Q: What is the target?

A: It is a PhnB-like domain-containing protein from Clostridium. The site is a surface of beta strands and adjoining loops, where aromatic side chains lie among polar ones.

Q: Here is the target's sequence: MALELAPFLFMNGRGNEAIEFYKEALNAEVIFKQTKDCSNNDKISSYITYSIVKIGETNINISDVFPGMDYQEGNQVSICINLDDVQEAKRIYEKLIEGGEIMSELKKTHFSPAHALIKDKFGIIFQIYTTIK

And here is the starting design, a 74-residue minibinder: SNAELERRRREFVAARIAVLQRLSRLISEGRPTEEQLKEIRRLLNELADEFLKNIDNAWKALERLKRIVEEIEQ

This is the structural model for those sequences.
């Protein structure tokens, strides 16, 4: 069996919101999504027990952590978004920064016409990297 | 004991992720039947439900999910 890497993103109860955000920001396609409604208090809340979304050619797993599991955001891992269209990079940037943190602003660099580093509102760190046409 | 329960919870989390990695590939390739997908969806929610209520029952549900995954992989 060949070695494979597969991203698995854990959310803290905001999994369905994250999926909808990535559909808008990254044109994610939902391959599979299973939710469970929780009726705590007088509110119905949903969480993602498991999902698979496709962004470009990559499948990404997304689940909400179970109640009682530890959850901590980190800063040592990022997902690189590679593309060759500066205008699309600008569109993605503007969406990803909504409610998030700009770690490095979208700008031209020696190695890329448009490069950025963002922690989005769910704590996921993305690097935007455009290639030279 | 609290230490043993915590160990079983950590083991469950790791085991679940391992099964989900195998399941992800199968679903992405369109391999499960509609009937298998229906049972998979039921078990995914049962895992979450039983984790809060009874870790032993969560493990039993995970073993059932693993068997379905193995059946599809054959």
């Amino acid at each position: 069996m060949a070695l494979e890497l597969a991203p698995f993103l854990f959310m803290n109860g905001r999994g369905n919101e994250a999926i909808e955000f990535y559909k808008e920001a990254l044109n994610a396609e939902v391959i599979f999504k299973q939710t469970k409604d929780c009726s705590n208090n007088d509110k119905i809340s949903s969480y993602i027990t498991y999902s698979i979304v496709k962004i470009g050619e990559t499948n990404i797993n997304i689940s909400d952590v179970f109640p009682g599991m530890d959850y901590q955001e980190g800063n040592q891992v990022s997902i690189c978004i590679n593309l060759d269209d500066v205008q699309e990079a600008k569109r993605i940037y503007e969406k990803l920064i909504e409610g998030g943190e700009i770690m490095s602003e979208l700008k031209k660099t020696h190695f890329s016409p448009a490069h950025a580093l963002i922690k989005d509102k769910f704590g996921i760190i993305f690097q935007i990297y455009t290639t030279i046409k | 004991s609290n230490a043993e329960l915590e160990r079983r919870r950590r083991e469950f989390v790791a085991a679940r992720i391992a099964v989900l990695q195998r399941l992800s590939r199968l679903i992405s390739e369109g391999r499960p039947t509609e009937e298998q997908l229906k049972e998979i969806r039921r078990l995914l929610n049962e895992l979450a439900d039983e984790f809060l209520k009874n870790i032993d029952n969560a493990w039993k549900a995970l073993e059932r999910l693993k068997r379905i995954v193995e059946e599809i992989e054959q």

How do they meet?

A: Every structure and outcome here is computed, and none is measured. The binder's first helix lies against target Phe8, Phe10 and Tyr50, its second runs past target Phe32, Gln34 and Lys36, and both reach the target loop carrying Phe66 and Met69. Each trial alters the best design so far, called the reference.

Q: With isoleucine in place of both Leu20 and Ala48, how does the binder compare with the start?

A: It is predicted to bind worse. In helix 1, Ile20 still touches target Phe8 and Tyr50, but its backbone hydrogen bond to Tyr50 disappears. In helix 2, Ile48 keeps target Tyr47 and Phe66 and adds Thr49. Isoleucine branches near the backbone and may sit awkwardly in these helices, though either swap could be responsible.

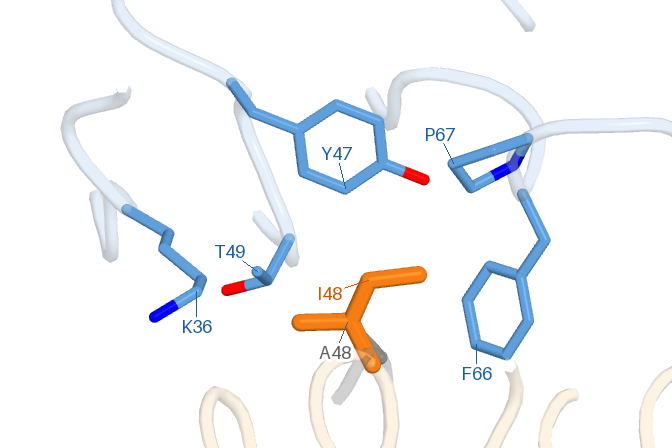
Isoleucine in place of Ala48 near target Tyr47, Thr49 and Phe66, with the old side chain gray, the new one orange and the target's residues blue. Dashes in these pictures mark polar contacts in a single prediction; the discussion ignores those that don't recur across predictions.

Q: Suppose the binder takes valine in place of Leu47 and glutamate in place of Ala48. Is that an upgrade?

A: No, a predicted downgrade. Position 47 only grazes target Phe66 either way. Glu48 trades target Tyr47 for Thr49, and binder Ile17 loses target Phe10. A charge beside the Phe66 ring may be costly, as may valine's low helix propensity.

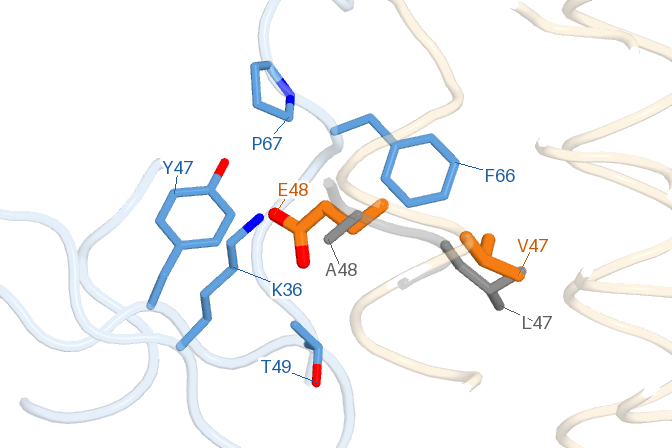
Glutamate in place of Ala48 and valine in place of Leu47, near target Thr49 and Phe66.

Q: Would the variant with glycine in place of Arg41 bind the target better or worse than the reference?

A: Neither; it is modelled as about the same. In helix 2, arginine rests on target Phe32 and Gln34 and hydrogen-bonds to Gln34 and the Lys33 backbone. Glycine merely brushes Gln34, while binder Ile17 gains target Phe8. Those polar bonds may add little because water competes for them. The reference stays unchanged.

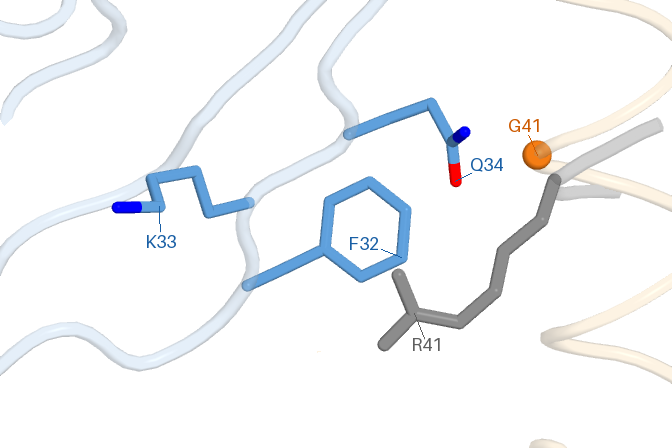
Glycine in place of Arg41, beside target Phe32, Lys33 and Gln34.

Q: Is the variant with aspartate in place of Leu20 and leucine in place of Phe51 a worse binder?

A: Yes, it is predicted to be worse. Asp20 keeps leucine's contacts but brings a charge against target Phe8 and Tyr50, probably at a cost in lost hydration. Leu51, ending helix 2, leaves target Phe66 and Met69 for Pro67, and binder Phe12 and Ala48 lose Phe66 too. Either swap could matter.

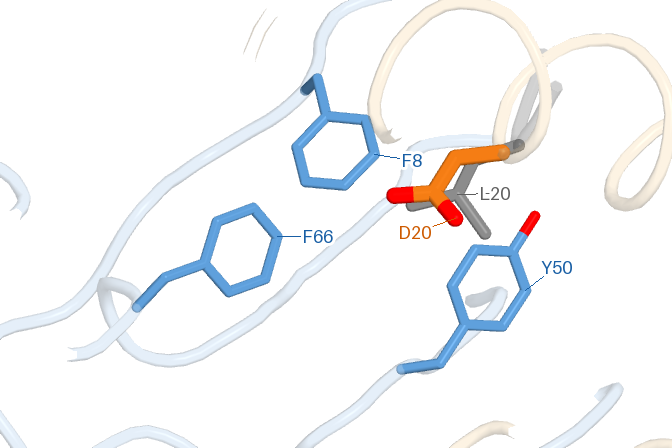
Aspartate in place of Leu20, with target Phe8, Tyr50 and Phe66.

Q: With serine in place of Ile27 and leucine in place of Ala48, how does the binder compare?

A: It is predicted to bind far worse. Ile27, late in helix 1, covers target Phe32 and Ile52, whereas serine hardly reaches Ile52. Leu48 keeps alanine's partners and adds target Lys36 and Thr49. The lost hydrophobic cover looks the likelier cause, though this trial cannot separate the swaps.

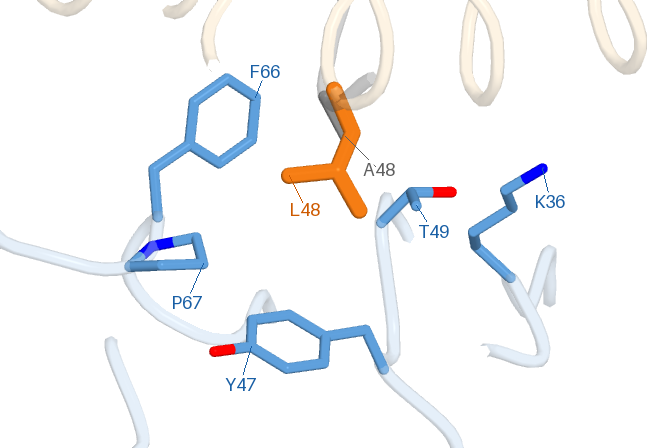
Leucine in place of Ala48, among target Lys36, Tyr47, Thr49 and Phe66.

Q: Would valine in place of Leu37 and lysine in place of Leu44 be an upgrade?

A: No, a large predicted downgrade. In helix 2, Leu37 only skims target Phe32, while Leu44 nestles among target Phe32, Gln34 and Tyr50. The variant cannot be placed reliably on the target, so its contacts are unknown. Burying lysine's charge there is a plausible problem.

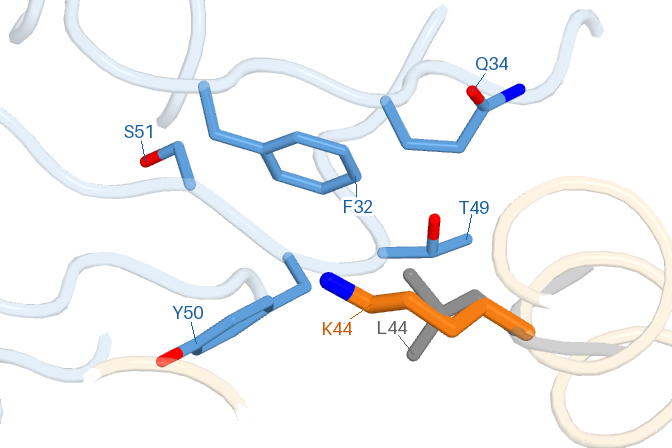
Lysine in place of Leu44, overlaid on the reference's pose near target Phe32, Gln34 and Tyr50.

Q: Would the variant with phenylalanine in place of Arg16 and arginine in place of Gln21 bind better or worse?

A: Far worse, by prediction. Both sit in helix 1. Phe16 still meets target Phe66 but cannot make arginine's hydrogen bond to the target's Thr49 backbone. Arg21 gives up only glancing contacts. Binder Phe12 and Ala48 lose Phe66, and Phe51 shifts from target Met69 to Pro67, so Arg16 may help seat this end of the binder.

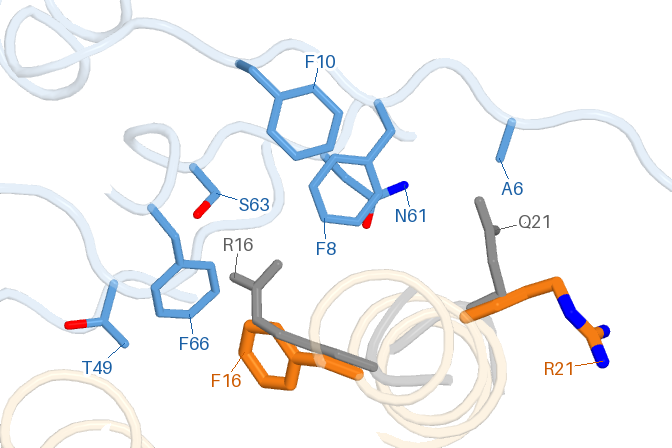
Phenylalanine in place of Arg16 and arginine in place of Gln21, with target Phe8, Thr49 and Phe66.

Q: Is the binder worse with glutamine in place of Ser24?

A: No, it is predicted to be better, and becomes the reference. In helix 1, serine hydrogen-bonds to target Asn61, while the longer glutamine lies against target Ile52. That reach onto a hydrophobic side chain may explain the gain. Elsewhere, binder Leu47 replaces Phe12 on target Phe66, and binder Phe51 picks up target Gly68.

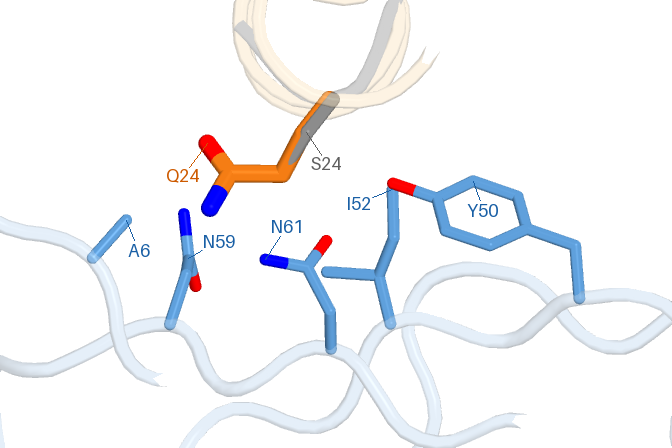
Glutamine in place of Ser24, near target Ile52 and Asn61.

Q: With methionine in place of Arg41 and phenylalanine in place of Leu52, how does it compare with this reference?

A: It is expected to bind far worse. Met41 stays on target Phe32 and Gln34 without hydrogen bonds. Phe52, in the loop after helix 2, spreads from target Pro67 onto Phe66 and Gly68, while binder Arg16 loses a hydrogen bond to target Ser63. Since glycine is tolerated at 41, crowding by the new ring seems the likelier cause.

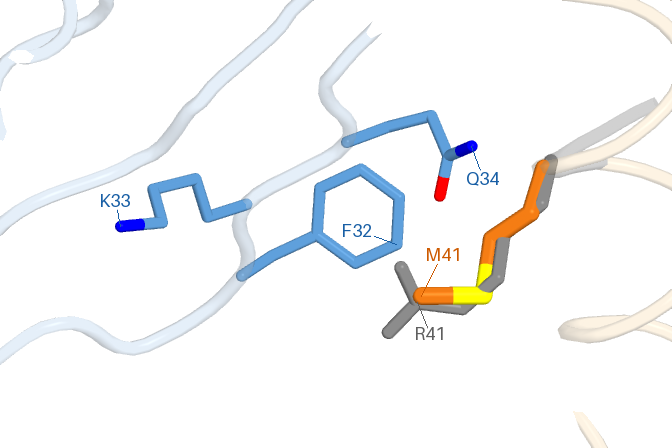
Methionine in place of Arg41, beside target Phe32, Lys33 and Gln34.

Q: Suppose lysine goes in place of Leu23. Is that an upgrade?

A: No, a computed downgrade. This helix 1 leucine leans on target Tyr50, whereas lysine finds no lasting partner. Binder Leu20 also loses target Phe8 and its bond to Tyr50, and Arg16 its bond to target Ser63. Despite some new contacts elsewhere, the Tyr50 ring seems to need a nonpolar neighbor.

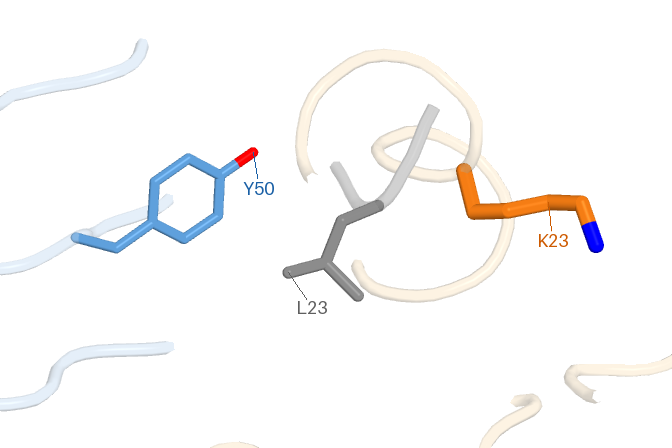
Lysine in place of Leu23, beside target Tyr50.

Q: Would the variant with valine in place of Ser28 and phenylalanine in place of Ala48 bind better or worse?

A: Better, in the prediction, and both swaps carry forward. Val28, ending helix 1, gives up serine's hydrogen bond to target Asn59 and makes only faint contact. Phe48 leaves target Tyr47 and spans Thr49, Asp64, Phe66 and Pro67, while binder Phe12 and Val13 replace Leu47 on Phe66. Fuller packing against that loop is a plausible reason, but neither swap is tested alone.

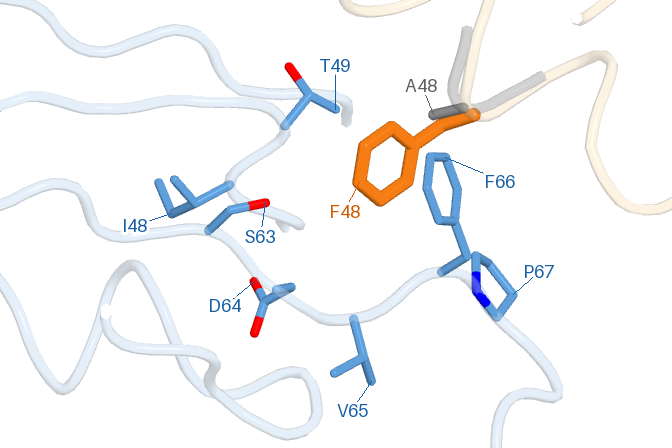
Phenylalanine in place of Ala48, among target Thr49, Asp64, Phe66 and Pro67.

Q: Is binding worse with only arginine in place of Gln21?

A: No, it is predicted to be equivalent, and is not kept. Neither side chain holds a stable contact with the target. This points toward Phe16 as the trouble in the earlier pairing, although the reference has since changed.

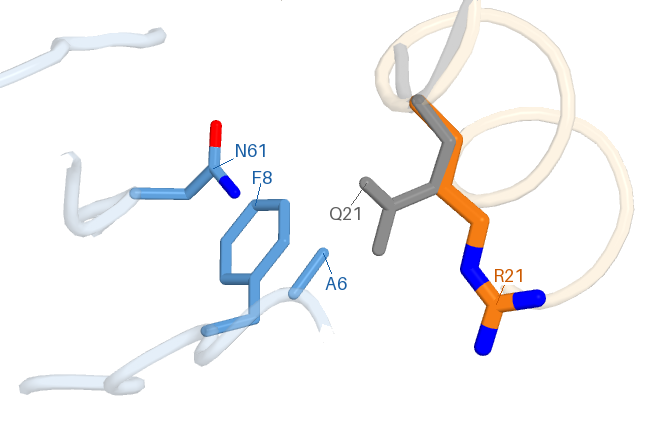
Arginine in place of Gln21, with target Ala6, Phe8 and Asn61.

Q: How does asparagine in place of Leu52 compare?

A: It is expected to bind comparably. Leucine rests against target Pro67, and asparagine hydrogen-bonds to that residue's backbone instead. One modest interaction apparently offsets the other, and the reference keeps leucine.

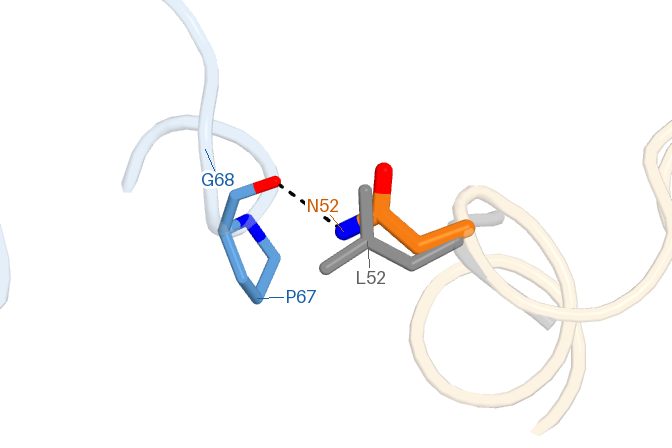
Asparagine in place of Leu52, near target Pro67 and Gly68.

Q: Would valine in place of Ile68 be an upgrade?

A: No, the prediction is more of a wash. This position is in helix 3, where neither residue engages the target, so isoleucine stays.

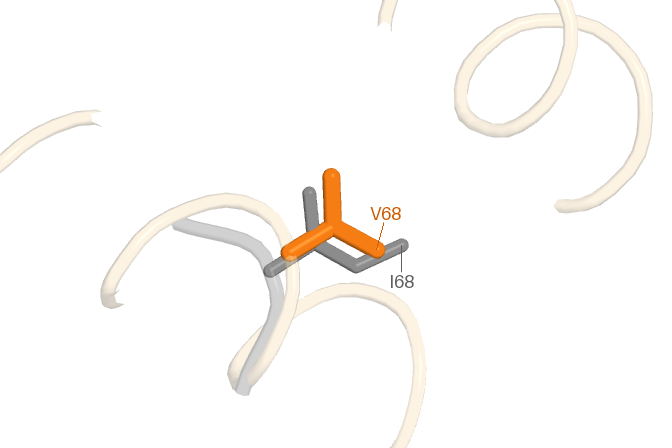
Valine in place of Ile68, with no target residue close enough to show.

Q: Would the variant with methionine in place of Leu23 bind better or worse?

A: Neither; it is computed to be about the same, and leucine remains. Methionine preserves the contact with target Tyr50 that lysine loses, supporting a preference for hydrophobic side chains here.

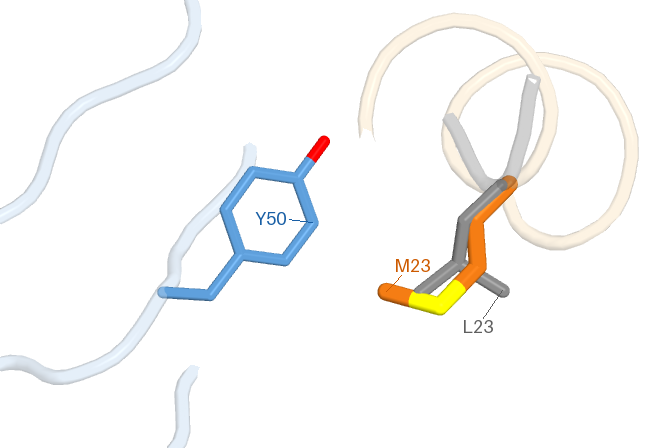
Methionine in place of Leu23, beside target Tyr50.

Q: Is the variant with arginine in place of Gln21 and glycine in place of Arg41 worse?

A: No, it is modelled as equivalent, and the reference stands. Arg21 stays free of the target, and Gly41 again sheds arginine's hydrogen bonds. Binder Leu37 now settles against target Phe32, perhaps compensating.

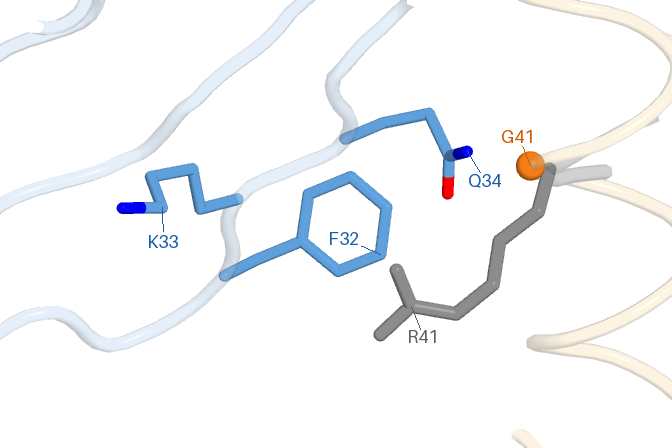
Glycine in place of Arg41, near target Phe32, Lys33 and Gln34.

Q: With leucine in place of Phe48, how does the binder compare?

A: Its predicted binding is comparable, so phenylalanine stays. Leucine keeps target Thr49, Phe66 and Pro67 and exchanges Asp64 for Lys36 and Tyr47, though binder Gln24 loses a hydrogen bond to target Asn61. A ring seems unnecessary here, which further implicates Ser27 in the earlier trial with Leu48.

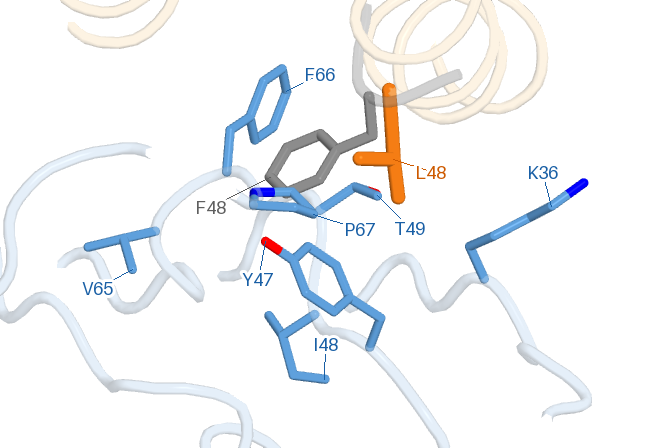
Leucine in place of Phe48, among target Lys36, Tyr47, Thr49, Phe66 and Pro67.

Q: Suppose glutamine goes in place of Phe12. Is that an upgrade?

A: No, a predicted downgrade. This helix 1 ring sits against target Phe66, which glutamine scarcely reaches, and binder Phe48 shifts from target Asp64 to Tyr47. A polar amide probably cannot replace the aromatic packing.

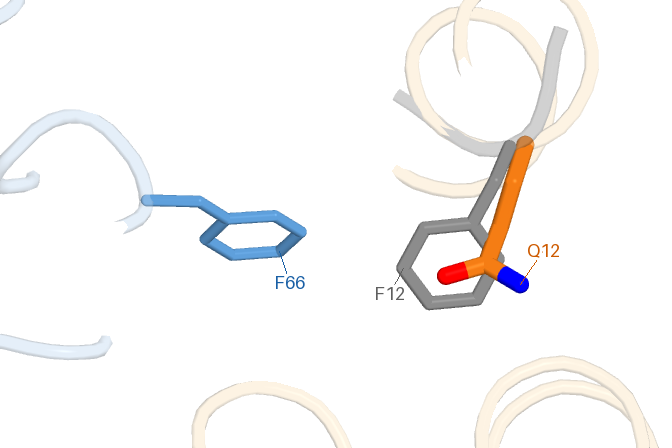
Glutamine in place of Phe12, beside target Phe66.

Q: Which design is best overall?

A: The one with glutamine in place of Ser24, valine in place of Ser28 and phenylalanine in place of Ala48. It is predicted to bind better than the start, with a confidently modelled interface. Its sequence is: SNAELERRRREFVAARIAVLQRLQRLIVEGRPTEEQLKEIRRLLNELFDEFLKNIDNAWKALERLKRIVEEIEQ

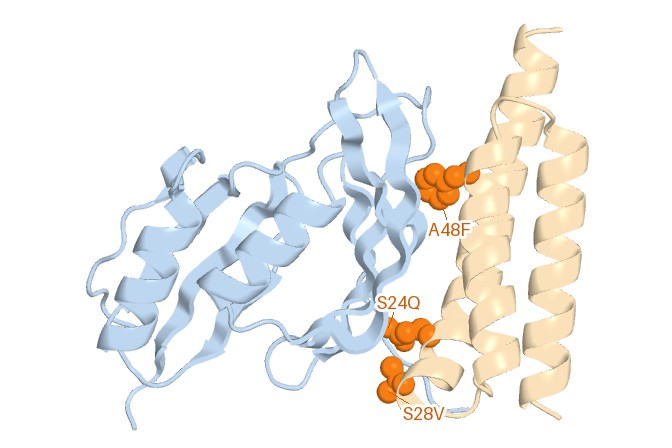
The final complex, with the target pale blue, the binder pale orange and side chains that differ from the start as orange spheres.

Q: What does this target want from a binder?

A: The predictions favor hydrophobic cover for the target's strands: binder Leu20 on Phe8 and Tyr50, leucine or methionine at 23 on Tyr50, and binder Ile27 and Leu44 around Phe32. At the target's Phe66 loop, they favor binder Phe12, Phe51 and phenylalanine or leucine at 48. Among polar residues, they favor Gln24 against target Ile52 and Asn61, and probably Arg16 bonding to target Thr49 and Ser63. The evidence for positions 16, 20, 27, 44 and 51 comes only from paired swaps.

They disfavor charged or polar replacements at binder positions 12 and 23, and probably at 20, 27 and 44, and they cast doubt on a bulky ring at 52. Positions 21, 41 and 68 appear tolerant, even though Arg41 looks well connected in the structure.